Nanobody variants against YajC

The target is YajC from Bacillaceae, a subunit of the preprotein translocase.

Target sequence: MAVVHYFEGRLLVLSRLMDEIPTAGQDIKIKGRKGKVAGVSEKGENIFHVQVTFEPVVKRQALLSDNKKKRR

Starting nanobody: EVQLLESGGGEVQPGGSLRLSCAASGFTVSDYLMSWYRQAPGKQREWVSTIDDEGNIAYAESVKGRFTISRDNAKNTLYLQMSSLRAEDTAVYYCAKTIPRVAPLSLKDPYYWGQGTLVTVKP

The two are predicted to dock like this:
């Protein structure tokens, strides 16, 4: 097992012992939030920092913007 | 307030044993990933052992089979039982708590640290 610290930017969002270390580009879900592994850094023996980019809620706003095609 | 108070350090001969304690206040130890780190003079702080909130345990290769991490939830205390001690185990040992709640933190230090307890293994 490895110590894995998950970060959203500068914020620590989860720390856990993991059997497998996440890889860049991997889909991930942390506490119900979907995202992707943006990068993985080894910080010492058995210590990894994982940057995560979470999906924004903006996707629903974009769909609502498309539905407002009433330019006329 | 979060506080971590390490104790149990001291001088010991090679092959000896010590039990380090980390008394915690302001949070419940079993709710968090907790670690022991150590720092020898002139060296960087290094990871020793971790127990997470699910009870999974890991050790640095240099201490496997000699050190045992544990916790006592009734006393809200983290322990490190050290045996077969060697000169290279001489260091200040730190108890560390991760911050699992989302809060602004420097990327350099994802932990709250205790003040440390000195372990000296005499030659």
């Amino acid at each position: 097992m490895a110590v894995v610290h998950y970060f959203e930017g500068r914020l620590l969002v989860l720390s856990r012992l993991m059997d497998e270390i996440p890889t860049a580009g991997q889909d991930i879900k942390i506490k119900g939030r979907k995202g992707k592994v943006a990068g993985v850094s080894e910080k010492g023996e058995n210590i990894f920092h994982v940057q995560v980019t979470f999906e924004p809620v903006v996707k629903r706003q974009a769909l609502l913007s498309d539905n407002k095609k009433k330019r006329r | 307030e979060v506080q971590l108070l390490e104790s149990g350090g001291g001088e010991v001969q090679p092959g000896g044993s010590l039990r380090l304690s980390c008394a915690a206040s302001g949070f419940t130890v079993s709710d968090y990933l907790m670690s022991w780190y150590r720092q020898a003079p002139g060296k960087q702080r290094e990871w020793v052992s971790t127990i997470d909130d699910e009870g999974n345990i890991a050790y640095a290769e240099s201490v496997k089979g000699r050190f045992t991490i544990s916790r006592d939830n009734a006393k809200n205390t983290l322990y490190l039982q050290m045996s077969s001690l060697r000169a290279e185990d001489t260091a200040v040992y730190y108890c560390a708590k991760t911050i699992p709640r989302v809060a602004p933190l420097s990327l350099k230090d994802p932990y709250y640290w205790g003040q440390g307890t000195l372990v000296t293994v005499k030659p």

The site lies mostly on the target's strands. At the start, the binder's CDR1 and CDR2 cover target Val3 and Ser15 through Leu17, CDR3 reaches His5 and Ser15, and the framework meets Val3 and Glu45 through Ile47. Numbering is sequential along each chain and follows no antibody scheme. All structures and outcomes here are computed, and none is measured at the bench.

Step 1. E54Y, in CDR2, scores about level with the start, which remains the running best. Binder Glu54 forms a salt bridge with target Arg16, whereas tyrosine lies against that arginine and hydrogen-bonds to it. Binder Asp53 also loses its bridge to Arg16, while Leu105 and Pro110 gain contact with target Arg10 and His5, respectively. These changes may cancel.

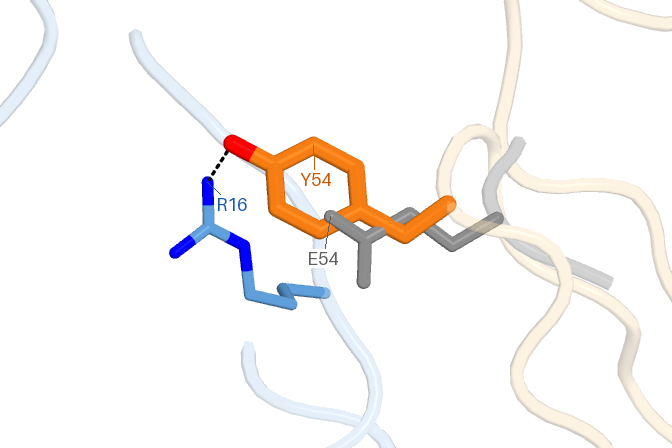
E54Y beside target Arg16, with the old side chain gray, the new one orange and the target blue. In every panel, a dashed line is a polar contact in that particular model; the description keeps to bonds found in a majority of the models.

Step 2. With L33V, in CDR1, predicted binding is much weaker. Binder Leu33 rests against target Val3, Ser15 and Arg16, and the valine variant cannot be placed reliably. The shorter, beta-branched side chain probably fails to span this patch.

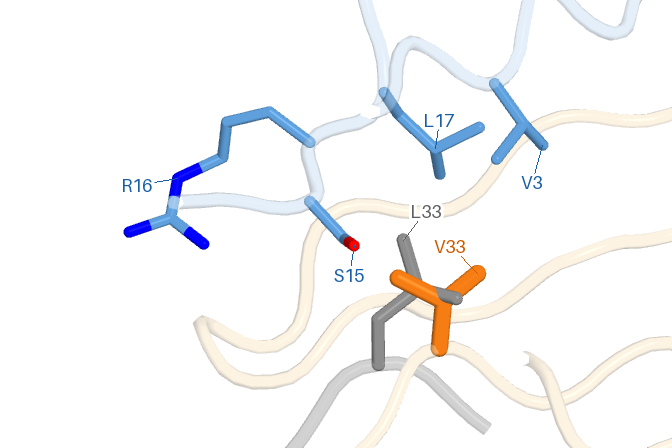
L33V with target Val3, Ser15, Arg16 and Leu17.

Step 3. The CDR2 mutation D52I scores far below the running best. Binder Asp52 touches target Leu17 and hydrogen-bonds to its backbone. Isoleucine's side chain cannot make that bond, which may be why no dependable complex emerges.

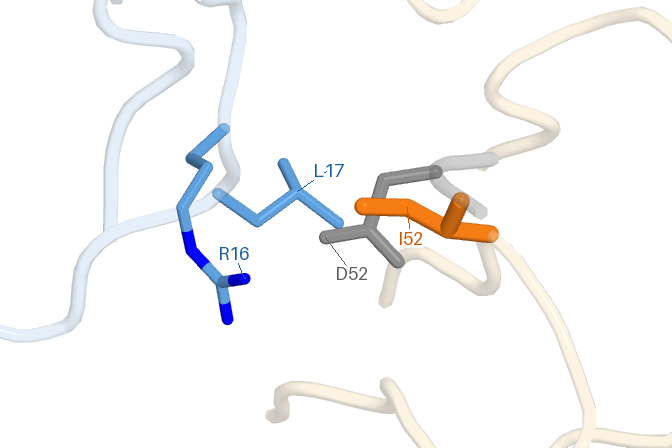
D52I beside target Arg16 and Leu17.

Step 4. Y111E, in CDR3, is disfavored by the calculation. Binder Tyr111 lies against target His5 and hydrogen-bonds to it, while glutamate leaves the binding mode uncertain. A flexible, charged group seems a poor substitute for the phenol ring.

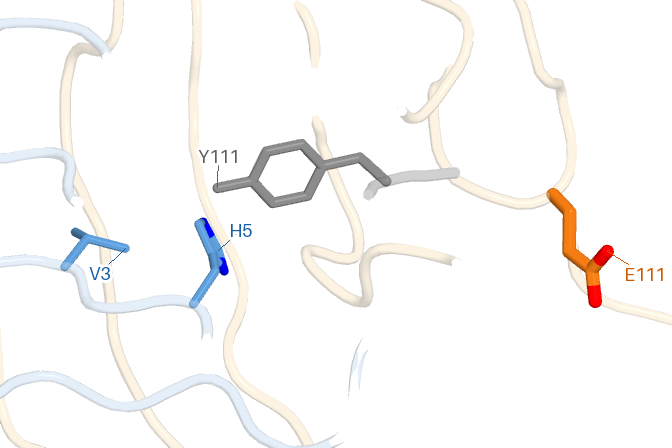
Y111E laid onto the earlier pose, with target Val3 and His5.

Step 5. Y111F makes the nanobody much less likely to bind, by the model. Phenylalanine keeps the ring but lacks the hydroxyl for bonding to target His5, and the variant has no convincing placement. A ring alone appears insufficient.

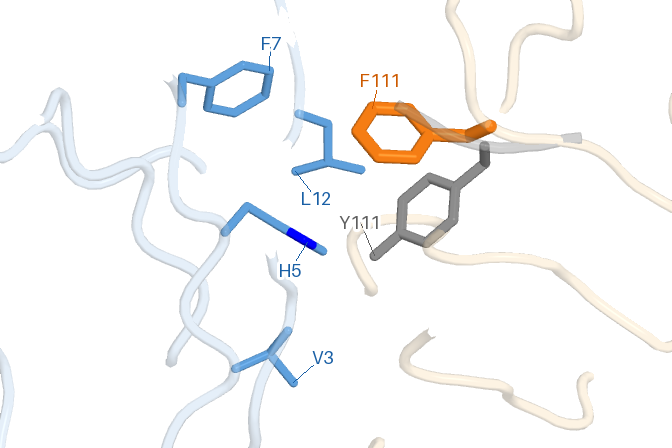
Y111F with target Val3, His5, Phe7 and Leu12.

Step 6. P104V, in CDR3, scores above the start and becomes the running best. Neither proline nor valine holds a steady target contact at this stage, but binder Arg101 gains a backbone-to-backbone hydrogen bond with target Leu12. Removing proline's constraint may let the loop align with that strand.

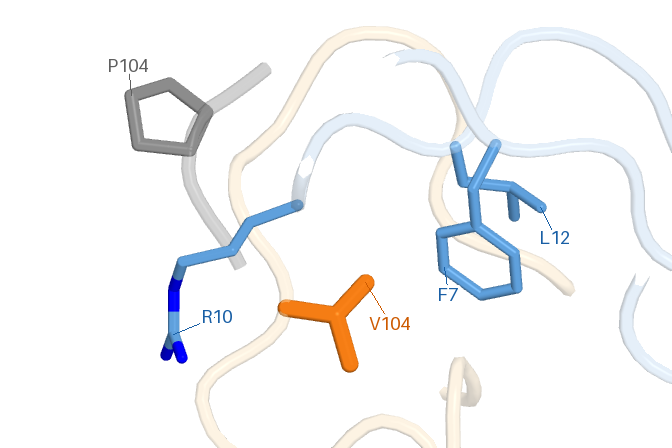
P104V near target Phe7, Arg10 and Leu12, with the old binder laid onto the new pose.

Step 7. I99L, also in CDR3, is far inferior by the score. Binder Ile99 only grazes target Leu12, yet with leucine the model cannot settle on a complex. The contacts do not explain this, though isoleucine's branching might support the loop's shape.

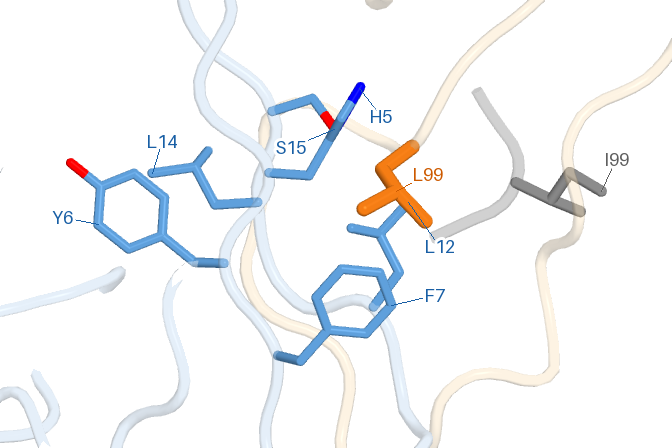
I99L laid onto the earlier pose, near target His5, Phe7, Leu12 and Leu14.

Step 8. With the CDR3 mutation L107G, predicted binding is stronger, and it joins P104V in the running best. Binder Leu107 brushes target Phe7 and Arg10, while glycine has only marginal contact with target Lys43. Such faint contacts explain little, and the benefit may come from backbone freedom or reduced bulk.

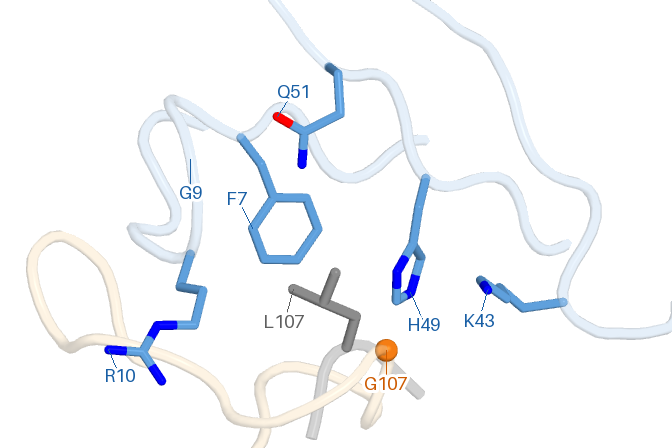
L107G with target Phe7, Arg10, Lys43 and His49.

Step 9. D52Y is strongly disfavored by the calculation. The hold of binder Asp52 on the target Leu17 backbone gives way to an unresolved interface. Together with isoleucine, tyrosine suggests that this position needs a compact hydrogen-bond acceptor.

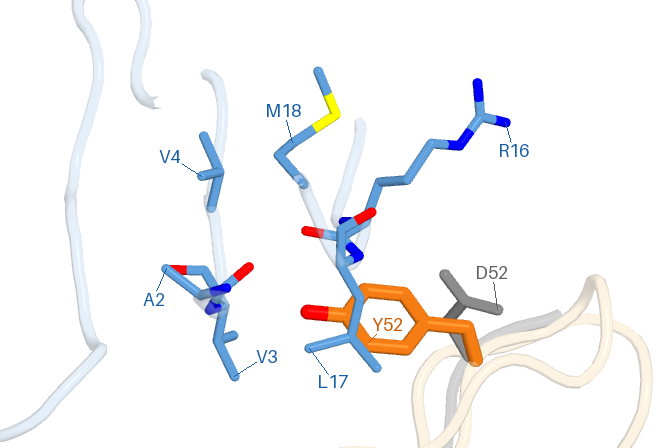
D52Y laid onto the earlier pose, near target Val3, Arg16, Leu17 and Met18.

Step 10. L33Y scores far below the running best. The variant has no trustworthy placement, perhaps because tyrosine is too bulky for the space leucine fills against target Val3, Ser15 and Arg16.

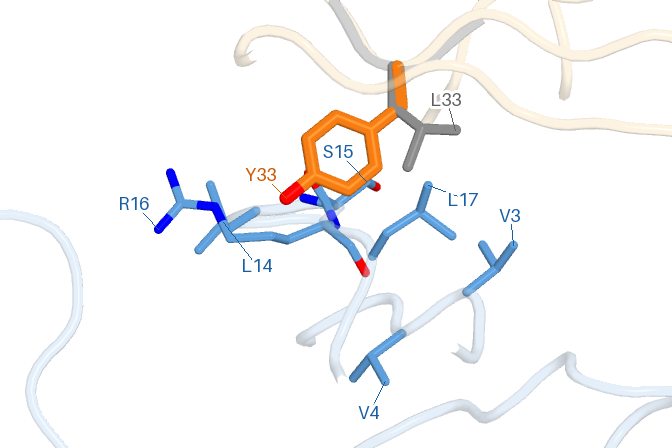
L33Y laid onto the earlier pose, near target Val3, Ser15, Arg16 and Leu17.

Step 11. For L33H, predicted binding is much weaker. Histidine puts a polar ring where binder Leu33 meets target Val3 and its neighbors, and the docking becomes uncertain. Valine, tyrosine and histidine together imply that both leucine's shape and its nonpolar character matter.

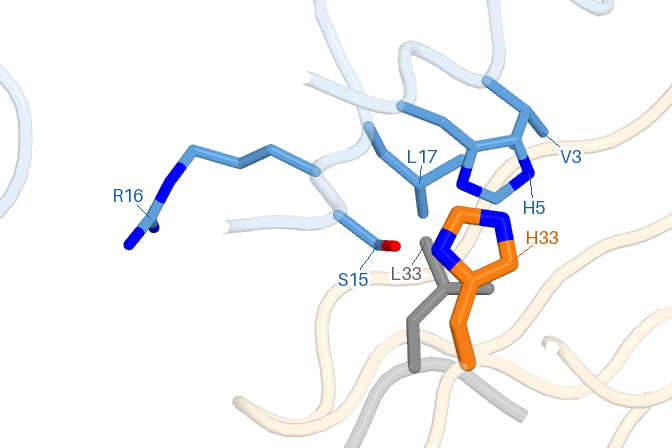
L33H with target Val3, His5, Ser15, Arg16 and Leu17.

Step 12. R101G, in CDR3, is favored by the calculation and is carried forward with P104V and L107G. Binder Arg101 holds a positive charge near target Lys31, and glycine removes it while keeping the backbone bond to target Leu12. Binder Val102 gains its own backbone bond to Leu12, and Ala103 settles against target Arg10. Less repulsion and a more pliable loop could both contribute.

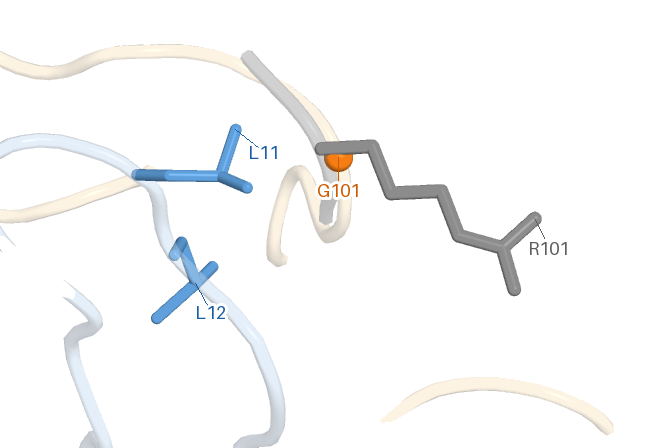
R101G beside target Leu11 and Leu12.

Step 13. Y111T is far inferior to the running best by the score. Binder Tyr111 now leans on target His5 without the earlier hydrogen bond, and threonine keeps no consistent target contact, probably for lack of reach. In the framework, Tyr37 gains contact with target Ile47 while Glu61 loses its backbone hydrogen bond to target Glu45, suggesting that the binder shifts.

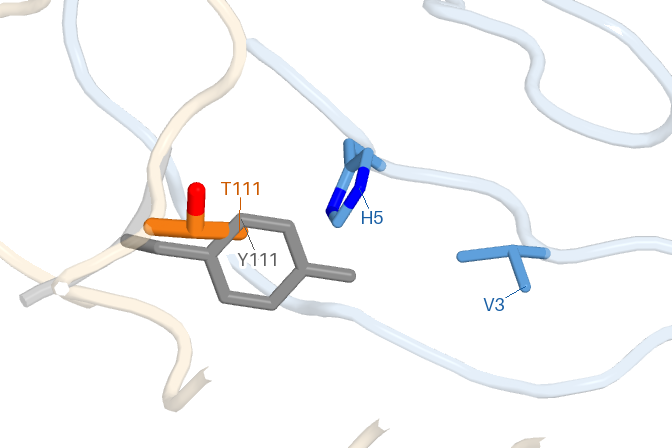
Y111T beside target Val3 and His5.

Step 14. V104P, a return to the starting residue, scores below the running best. By now binder Val104 sits against target Phe7 and shares a backbone hydrogen bond with target Arg10. Proline keeps the Phe7 contact but loses the bond, consistent with its lack of an amide hydrogen.

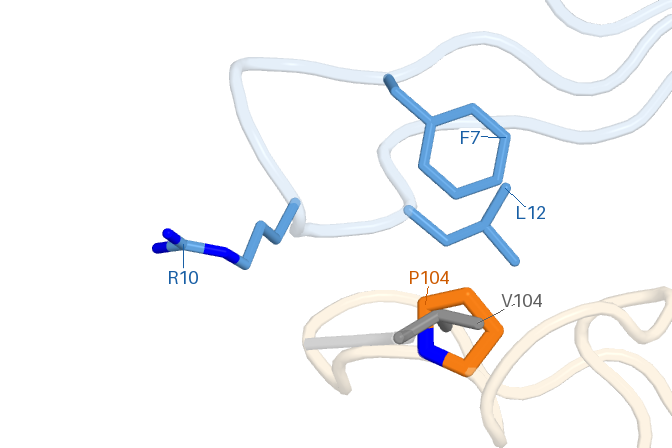
V104P with target Phe7, Arg10 and Leu12.

Step 15. P110T, in CDR3, leaves the design much less likely to bind, by the model. Binder Pro110 nestles among target His5, Phe7 and Leu12, and threonine loses Phe7. The bond from binder Val102 to target Leu12 and the contact of binder Ala103 with target Arg10 also disappear, although Tyr111 regains its hydrogen bond to target His5. Proline here may brace the wider loop.

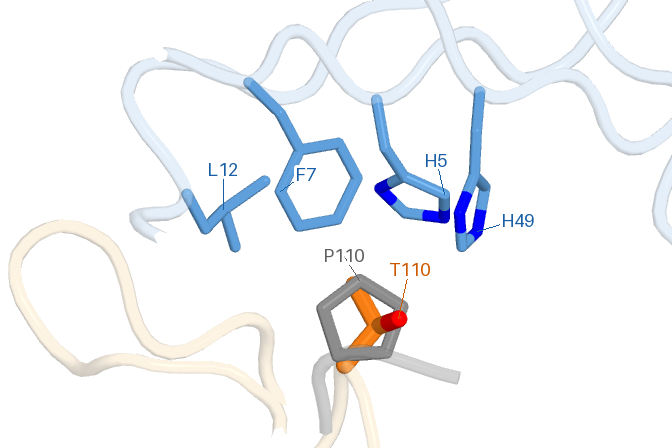
P110T with target His5, Phe7, Leu12 and His49.

Step 16. With V104Y, predicted binding is weaker, so valine stays. Tyrosine preserves the backbone bond to target Arg10 but rests on Leu12 instead of Phe7, and binder Leu33 loses touch with target Val3. The bond alone seems insufficient, and the larger ring may disturb how the binder sits.

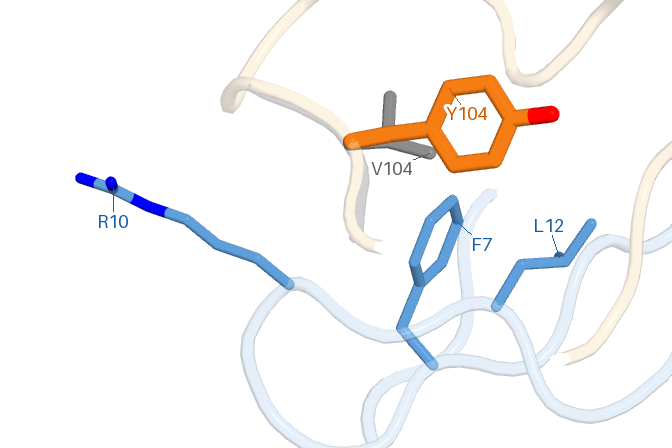
V104Y with target Phe7, Arg10 and Leu12.

The overall best is the design from step 12, carrying R101G, P104V and L107G. It scores far above the start, and its interface is predicted with confidence.

Final nanobody: EVQLLESGGGEVQPGGSLRLSCAASGFTVSDYLMSWYRQAPGKQREWVSTIDDEGNIAYAESVKGRFTISRDNAKNTLYLQMSSLRAEDTAVYYCAKTIPGVAVLSGKDPYYWGQGTLVTVKP

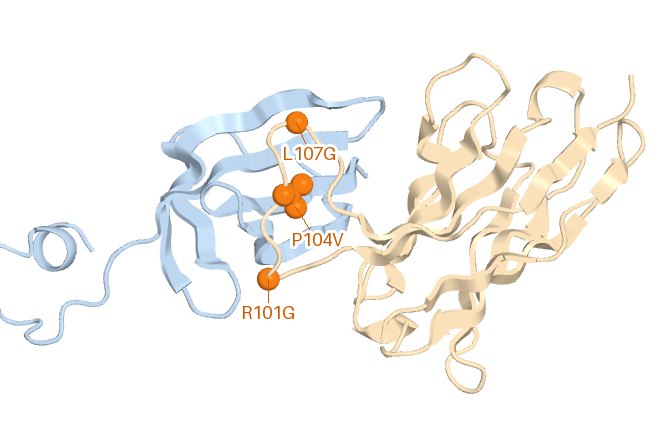
The final complex, with the target pale blue, the binder pale orange and the mutations R101G, P104V and L107G as orange spheres.

The predictions favor a binder whose CDR3 pairs its backbone with target Arg10 and Leu12. That arrangement scores best with glycine at binder positions 101 and 107, and with valine at 104, which offers a free backbone amide and a compact nonpolar side chain for target Phe7. Proline is preferred at 110, against target His5, Phe7 and Leu12, and tyrosine at 111, beside His5. Elsewhere, the calculation favors aliphatic leucine at 33, small, hydrogen-bonding aspartate at 52, and isoleucine at 99. Position 54 accepts either glutamate or tyrosine against target Arg16. Binder Trp47 and the other CDR2 residues around target Leu17 also contribute modelled contacts, but remain untested.

The predictions argue against shorter or aromatic residues at 33, hydrophobic bulk at 52, arginine near target Lys31, proline or a large ring at 104, and threonine at 110. Even swaps as conservative as I99L and Y111F are strongly disfavored.